Scientist: The target is a DUF7147 domain-containing protein from Bacillales.

Target sequence: MPQQFIELGEGYGDVYELLEIIKTNQERFHQAFILTSTKEDKKVISLAVAFKPVGESKFMPIYICREGIPYHDEQPTKRQKMFEAQIEQLDRKAVVVEIKHSSIFSESKLFYQYLIGILRLNNYIPALA

Starting nanobody, numbered sequentially along the chain: QVQLVESGGGVVQTGDSLMLSCTVSGHIDSNAAIGWFRQTPRKQREFVAAINWAFGIIIYGNSVKGRFTVSRDNAKNMVYLRMNSLKPEDTAVYFCAVTGGGRYRKSREEEYVYWGQGTQVTVSS

Folding the sequences together gives this model.
């Protein structure tokens, strides 16, 4: 099954839009991710949700708010808490995955190809049939 | 180049339903969205609803949740806005628009590159 990342951005408004997308499209929910990475010794997170394909589309869309949220093991930020709470309302739990920071890739296309590979290897999203 | 043409506007009564259509021509990126916006007299343009063209992911504006539905028919190159339980406050010119490629944020009008000419909806008391 092919996947495609859809980038929303890094700001507060982008997280709120992600939450609205989850709420409005919850019947298509597949998996939620908290993707942790490190840049210059600072941990940051991306929030992502994969949705089931519909109709004749074979593609699984993955919406992402990338790398704008500080990560603290003991003190999650408000944005992270809101995301986790939204997923918990679906009786689901976001999976935490450690990833490489996007800055080590020369372009965003390579970063997202890398993410798809990791998520497939961990069986969080379907491999190509 | 993408072209969009709205149709289906008109004058209706409070409580009525109406369906708007947006005919889309040209190439649309797989991650693009088709959005509906409305311009009311003396108010700024307001986001109504959007649907992703390829994946069908939907978002609604707060003022229309539960009353309006957006849908698409890729085979006919159409996007629809079904408006139920119409109120005088829904009176506006309704525009459809399409986002550019790459970056995508459905609710922000700045992300929309091509716009239709609009169709008037008037809801009488």
């Amino acid at each position: 099954m092919p996947q495609q990342f859809i980038e929303l951005g890094e700001g507060y408004g982008d997280v709120y839009e992600l939450l609205e997308i989850i709420k409005t499209n919850q019947e298509r929910f597949h998996q939620a991710f908290i993707l942790t990475s490190t840049k210059e010794d600072k941990k940051v997170i991306s929030l992502a949700v994969a949705f089931k394909p519909v109709g004749e589309s074979k593609f699984m869309p993955i919406y992402i708010c990338r790398e704008g949220i500080p990560y603290h093991d003991e003190q999650p930020t408000k944005r992270q808490k809101m995301f986790e709470a939204q997923i918990e309302q679906l009786d689901r739990k976001a999976v935490v995955v450690e990833i490489k920071h996007s800055s080590i890739f020369s372009e965003s296309k390579l970063f997202y190809q890398y993410l798809i590979g990791i998520l497939r290897l961990n069986n969080y999203i379907p491999a190509l049939a | 180049q993408v072209q969009l043409v709205e149709s289906g506007g008109g004058v209706v009564q409070t409580g009525d339903s109406l369906m708007l259509s947006c005919t889309v021509s040209g190439h649309i990126d797989s991650n693009a969205a088709i959005g509906w916006f409305r311009q009311t007299p003396r108010k700024q343009r307001e986001f109504v609803a959007a649907i992703n063209w390829a994946f069908g992911i939907i978002i609604y504006g707060n003022s229309v949740k539960g009353r309006f539905t957006v849908s698409r028919d890729n085979a006919k190159n159409m996007v629809y806005l079904r408006m139920n339980s119409l109120k005088p406050e829904d009176t506006a010119v309704y525009f459809c628009a399409v986002t550019g490629g790459g970056r995508y944020r459905k609710s922000r009008e700045e992300e929309y590159v091509y716009w239709g000419q609009g169709t008037q909806v008037t809801v009488s008391s």

The structures and binding effects are computed rather than measured, so they may be mistaken.

The first trial is K106->L in the binder's CDR3, where the lysine's backbone hydrogen-bonds to target E17. Does this improve the binder?

Colleague: It appears so, with a large predicted gain, making this the best design so far. The backbone bond stays, and binder I59 now meets target I21. An uncharged side chain may sit more comfortably near that hydrophobic residue.

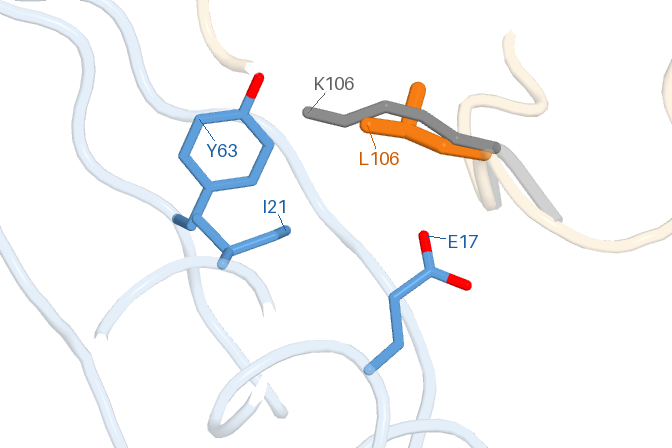
K106->L near target E17, I21 and Y63, with the old side chain gray, the new one orange and target residues blue. Only one of the repeated predictions is pictured each time, with dashes for its possible hydrogen bonds; the description keeps to bonds found in a majority of the models.

Scientist: How would N31->Y, A54->G and L106->M change the interaction? N31 in CDR1 hydrogen-bonds to target Q4, A54 in CDR2 grazes target S57, and L106 has that backbone bond.

Colleague: They are predicted to strengthen it, so all three carry forward. Y31 keeps its hydrogen bond and rests against target Q4 and I6, M106 reaches target I21, and G54 still grazes target S57. Extra hydrophobic contact may help, though no single replacement can take the credit.

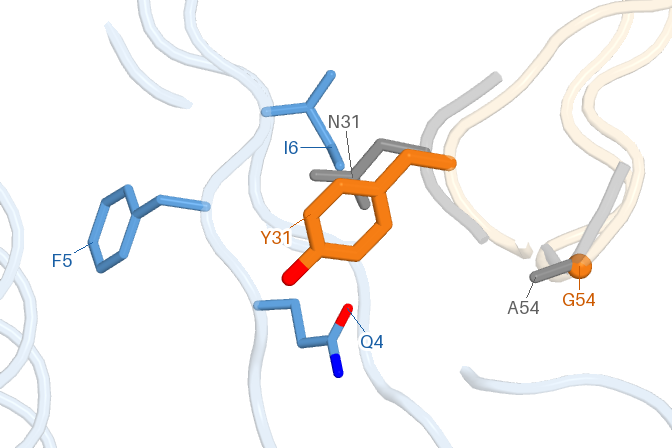
N31->Y and A54->G with target Q4, F5 and I6.

Scientist: What happens to binding with F55->I? This CDR2 ring lies against target Q4, I6, F59 and P61, and its backbone bonds to target R28.

Colleague: It likely goes down. Isoleucine keeps the backbone bond and target F59 and P61, but loses Q4 and I6. Binder Y31 also leaves target I6, and new contacts from binder N52 and I57 apparently don't compensate.

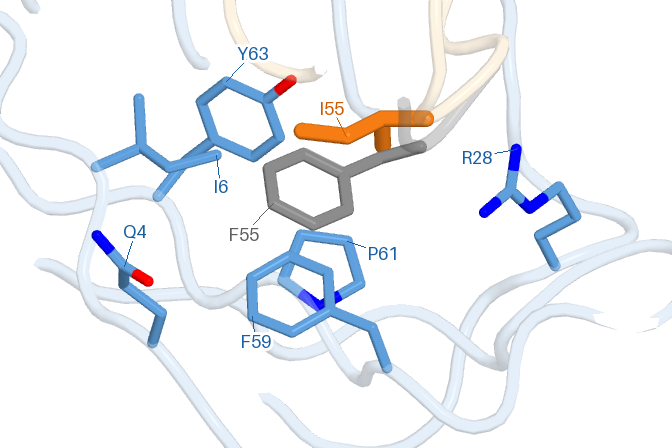
F55->I with target Q4, I6, R28, F59, P61 and Y63.

Scientist: Is the binder improved by I59->R? That CDR2 isoleucine touches E17, E20 and I21 on a target helix.

Colleague: It appears not; predicted binding is about the same, so isoleucine stays. Arginine still contacts both glutamates and forms a salt bridge with E17. That may be offset by binder positions 57 and 59 losing target I21, and Y31 losing target I6.

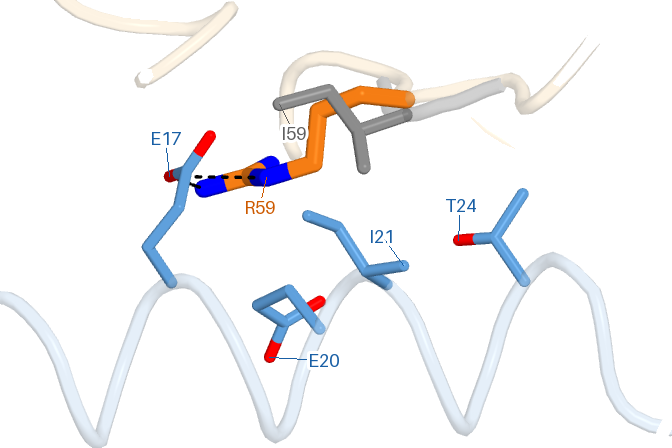
I59->R with target E17, E20, I21 and T24.

Scientist: How would I57->D with I59->H affect the interaction? Binder I57, also in CDR2, nestles among target I21, N25, F51, P61 and Y63, while I59 lies along that helix.

Colleague: They are expected to weaken it greatly, and no reliable binding arrangement emerges. Burying a charge in a largely hydrophobic patch is a plausible cause, but the histidine could contribute too.

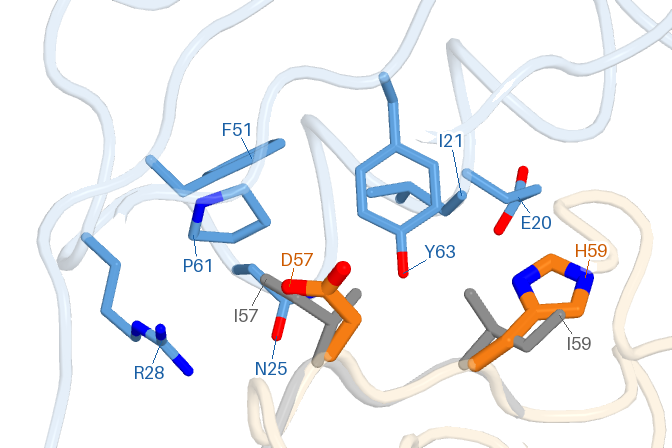
I57->D and I59->H laid onto the earlier design's pose, with target E20, I21, N25, R28, F51, P61 and Y63.

Scientist: What happens with I59->V, again replacing the isoleucine that touches target E17, E20 and I21?

Colleague: Predicted binding goes down. Valine retains only target I21. One carbon shorter, it seems unable to reach the glutamates, whose side chains offer nonpolar surface beneath their charged tips.

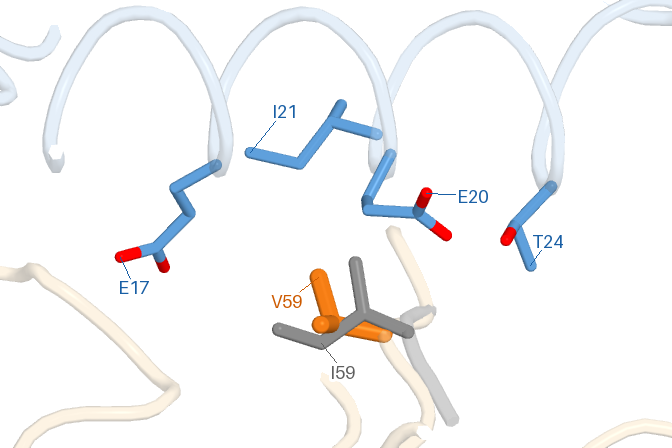
I59->V with target E17, E20, I21 and T24.

Scientist: Does I59->N, at that same helix contact, improve the binder?

Colleague: It appears not; predicted binding worsens. Asparagine also keeps only target I21, while binder I57 loses that residue and G56 loses its backbone bond to target R28. A short polar side chain probably covers the helix poorly.

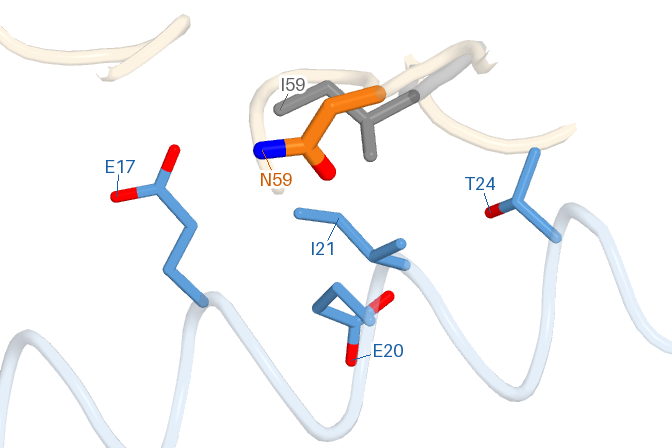
I59->N with target E17, E20, I21 and T24.

Scientist: How would F55->L change the interaction, replacing the ring against target Q4, I6, F59 and P61?

Colleague: It would weaken it, by prediction, so phenylalanine stays. Leucine keeps only target P61 and the backbone bond to R28, although binder R103 gains contact with target E7. Like isoleucine, it seems a poor substitute for the flat ring.

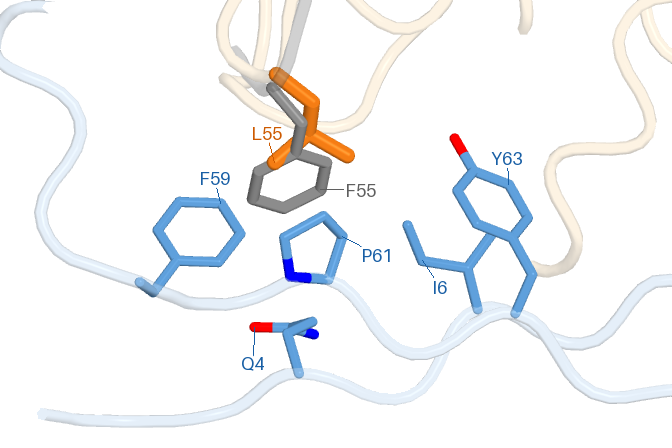
F55->L with target Q4, I6, F59, P61 and Y63.

Scientist: What happens with I57->F, R105->K and M106->Y? I57 occupies the patch around target F51 and Y63. In CDR3, R105 touches target L8 and forms a salt bridge with D14, while M106 contacts target E17 and I21.

Colleague: Binding likely falls sharply, and the model cannot place the binder with confidence. The larger rings may crowd the interface, or lysine may poorly mimic arginine; these possibilities can't be separated.

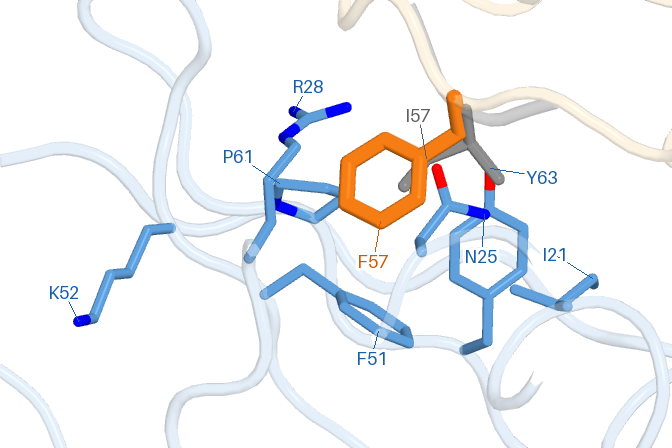
I57->F with target I21, N25, R28, F51, K52, P61 and Y63.

Scientist: Is the binder improved by G54->H, I58->H and I59->H, all in CDR2? G54 grazes target S57, I58 touches target T24 and bonds through its backbone to N25, and I59 covers target E17, E20 and I21.

Colleague: It appears not; predicted binding is far worse. The histidines keep those contacts, and H58 even adds a backbone bond to target T24. However, binder Y31, G56 and I57 lose target I6, R28 and I21, respectively. The rings may displace their neighbors, though the contacts hardly explain so large a drop.

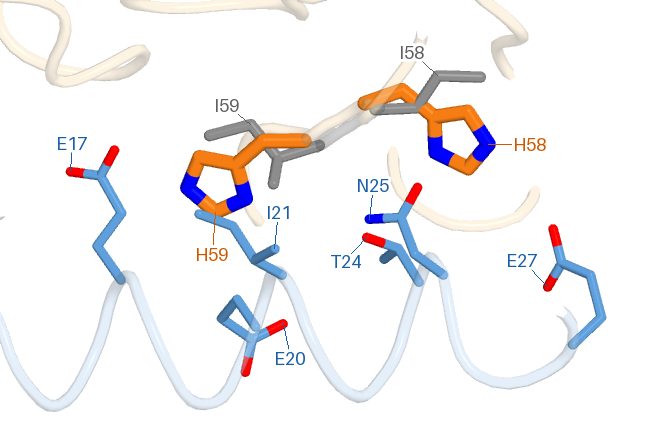
I59->H and I58->H with target E17, E20, I21, T24, N25 and E27.

Scientist: How would F55->G with I59->L change the interaction? F55 covers target Q4, I6, F59 and P61, and I59 covers target E17, E20 and I21.

Colleague: They are predicted to strengthen it, giving a new best design so far. G55 keeps only the backbone bond to target R28, and L59 touches target E17 and E20. Binder S30 gains target F59, I57 trades target I21 for R28, and Y104 forms a backbone-to-backbone bond with target E7. Binder Y31 and G56 lose hydrogen bonds.

Glycine may let the loops resettle in a way that isoleucine and leucine at 55 don't, but the two replacements' contributions are unresolved.

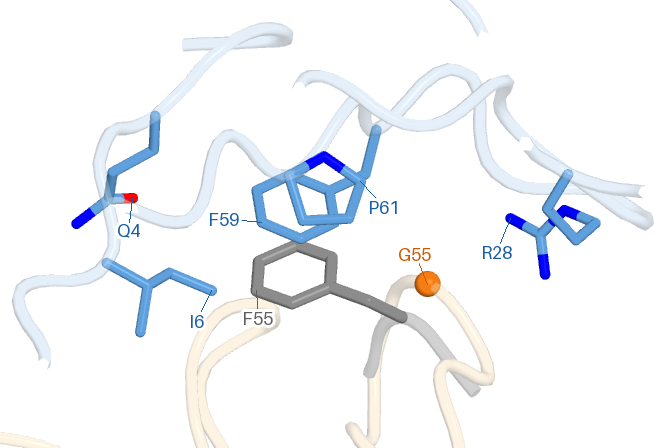
F55->G with target Q4, I6, R28, F59 and P61.

Scientist: What happens with Y31->F, I57->L and R103->Y? Y31 rests on target Q4 and I6, and I57 on target N25, R28, F51 and Y63. R103 in CDR3 touches target G9 and forms a salt bridge with E7.

Colleague: Binding likely goes down. F31 and L57 keep their contacts, with L57 adding target P61. Y103 touches target E7 and Y112 but cannot form the salt bridge. That loss is a possible cause, although the other replacements may matter.

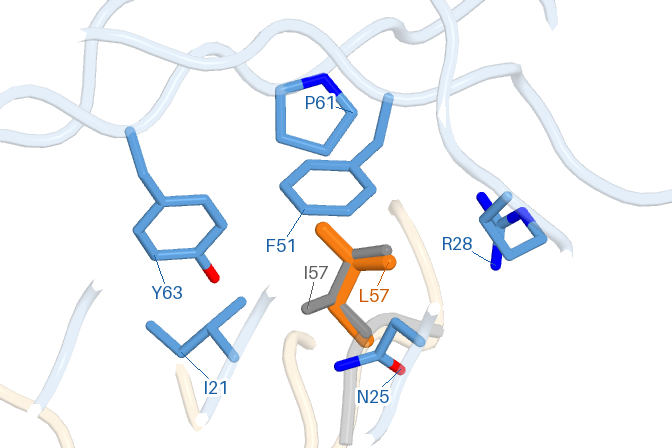
I57->L with target I21, N25, R28, F51, P61 and Y63.

Scientist: Do G55->F, Y104->F and S107->N improve the binder? G55 bonds to target R28. In CDR3, Y104 touches target I6 and bonds to E7's backbone, and S107 hydrogen-bonds to target E17.

Colleague: It appears not; predicted binding worsens greatly. F55 recovers its old contacts, but F104 loses the backbone bond and N107 merely brushes target E17. Binder S30, Y31 and L59 also lose contacts. Weaker CDR3 anchoring may contribute, so the ring at 55 can't be singled out.

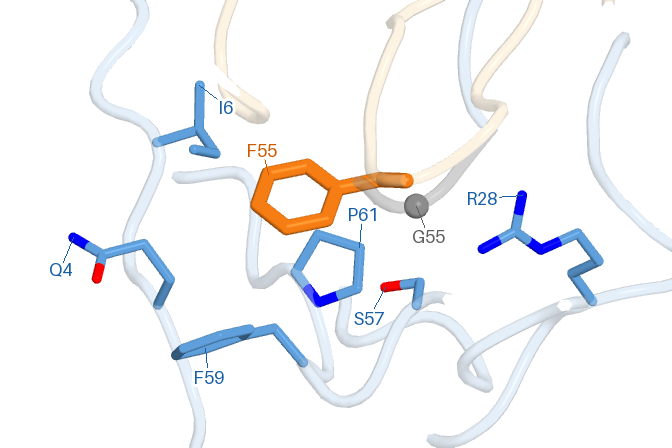
G55->F with target Q4, I6, R28, S57, F59 and P61.

Scientist: How would N52->I, I57->L and R105->S change the interaction? N52 in CDR2 skims target I6, F59, P61 and Y63, and I57 sits in its usual patch. R105 now touches target G13 and forms salt bridges with D14 and E17.

Colleague: They are expected to weaken it greatly. I52 makes only slight contact, L57 again adds target P61, and S105 offers just a hydrogen bond to target E17. Removing positive charge from this acidic spot seems the likeliest cause, though it isn't isolated.

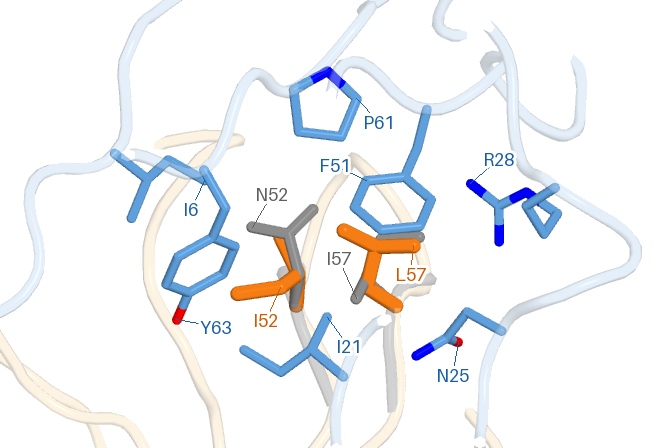
I57->L and N52->I with target I6, I21, N25, R28, F51, P61 and Y63.

Scientist: What happens with L59->T, replacing the leucine against target E17 and E20?

Colleague: Predicted binding goes down, so leucine stays. Threonine only grazes target E20. Like valine and asparagine, it is probably too short to span the glutamates.

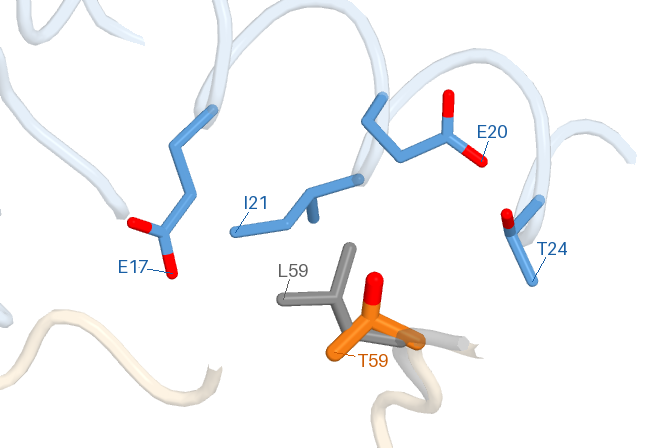
L59->T with target E17, E20, I21 and T24.

Scientist: Which design is best overall, and what does this target want?

Colleague: The best carries N31->Y, A54->G, F55->G, I59->L and K106->M. It has a confidently modelled interface and is predicted to bind far better than the start.

Final sequence: QVQLVESGGGVVQTGDSLMLSCTVSGHIDSYAAIGWFRQTPRKQREFVAAINWGGGIILYGNSVKGRFTVSRDNAKNMVYLRMNSLKPEDTAVYFCAVTGGGRYRMSREEEYVYWGQGTQVTVSS

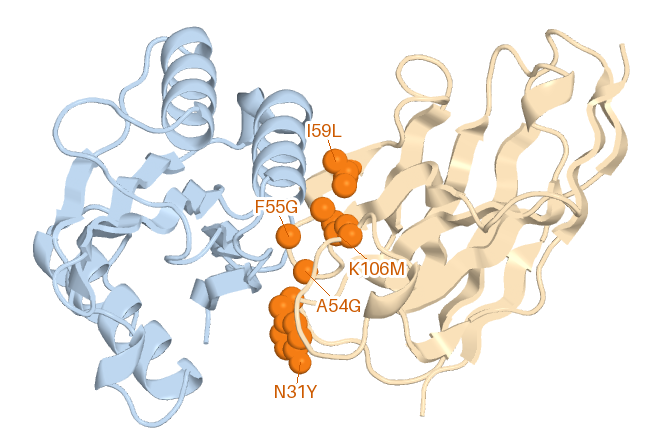
The final complex, with the target pale blue, the binder pale orange and side chains that differ from the start as orange spheres.

The predictions favor hydrophobic contact flanked by charge pairing. In CDR2, they favor isoleucine at 57 against target F51 and Y63, and enough reach at 59 to cover target E17 and E20: leucine or isoleucine, with arginine tolerated. Binder I58 and framework Y60 rest on target T24, and framework K65 pairs with target E20.

The favored design also sets tyrosines at 31 and 104 against target I6, and an uncharged methionine at 106 against target I21. Its arginines at 103 and 105 meet target E7, D14 and E17, with S107 also bonding to E17. At 55, glycine does well alongside L59, while isoleucine and leucine fall short of phenylalanine.

The predictions argue against short side chains at 59. Less certainly, since these came in combinations, they discourage charge or extra bulk at 57, histidines across CDR2, and giving up the CDR3 arginines.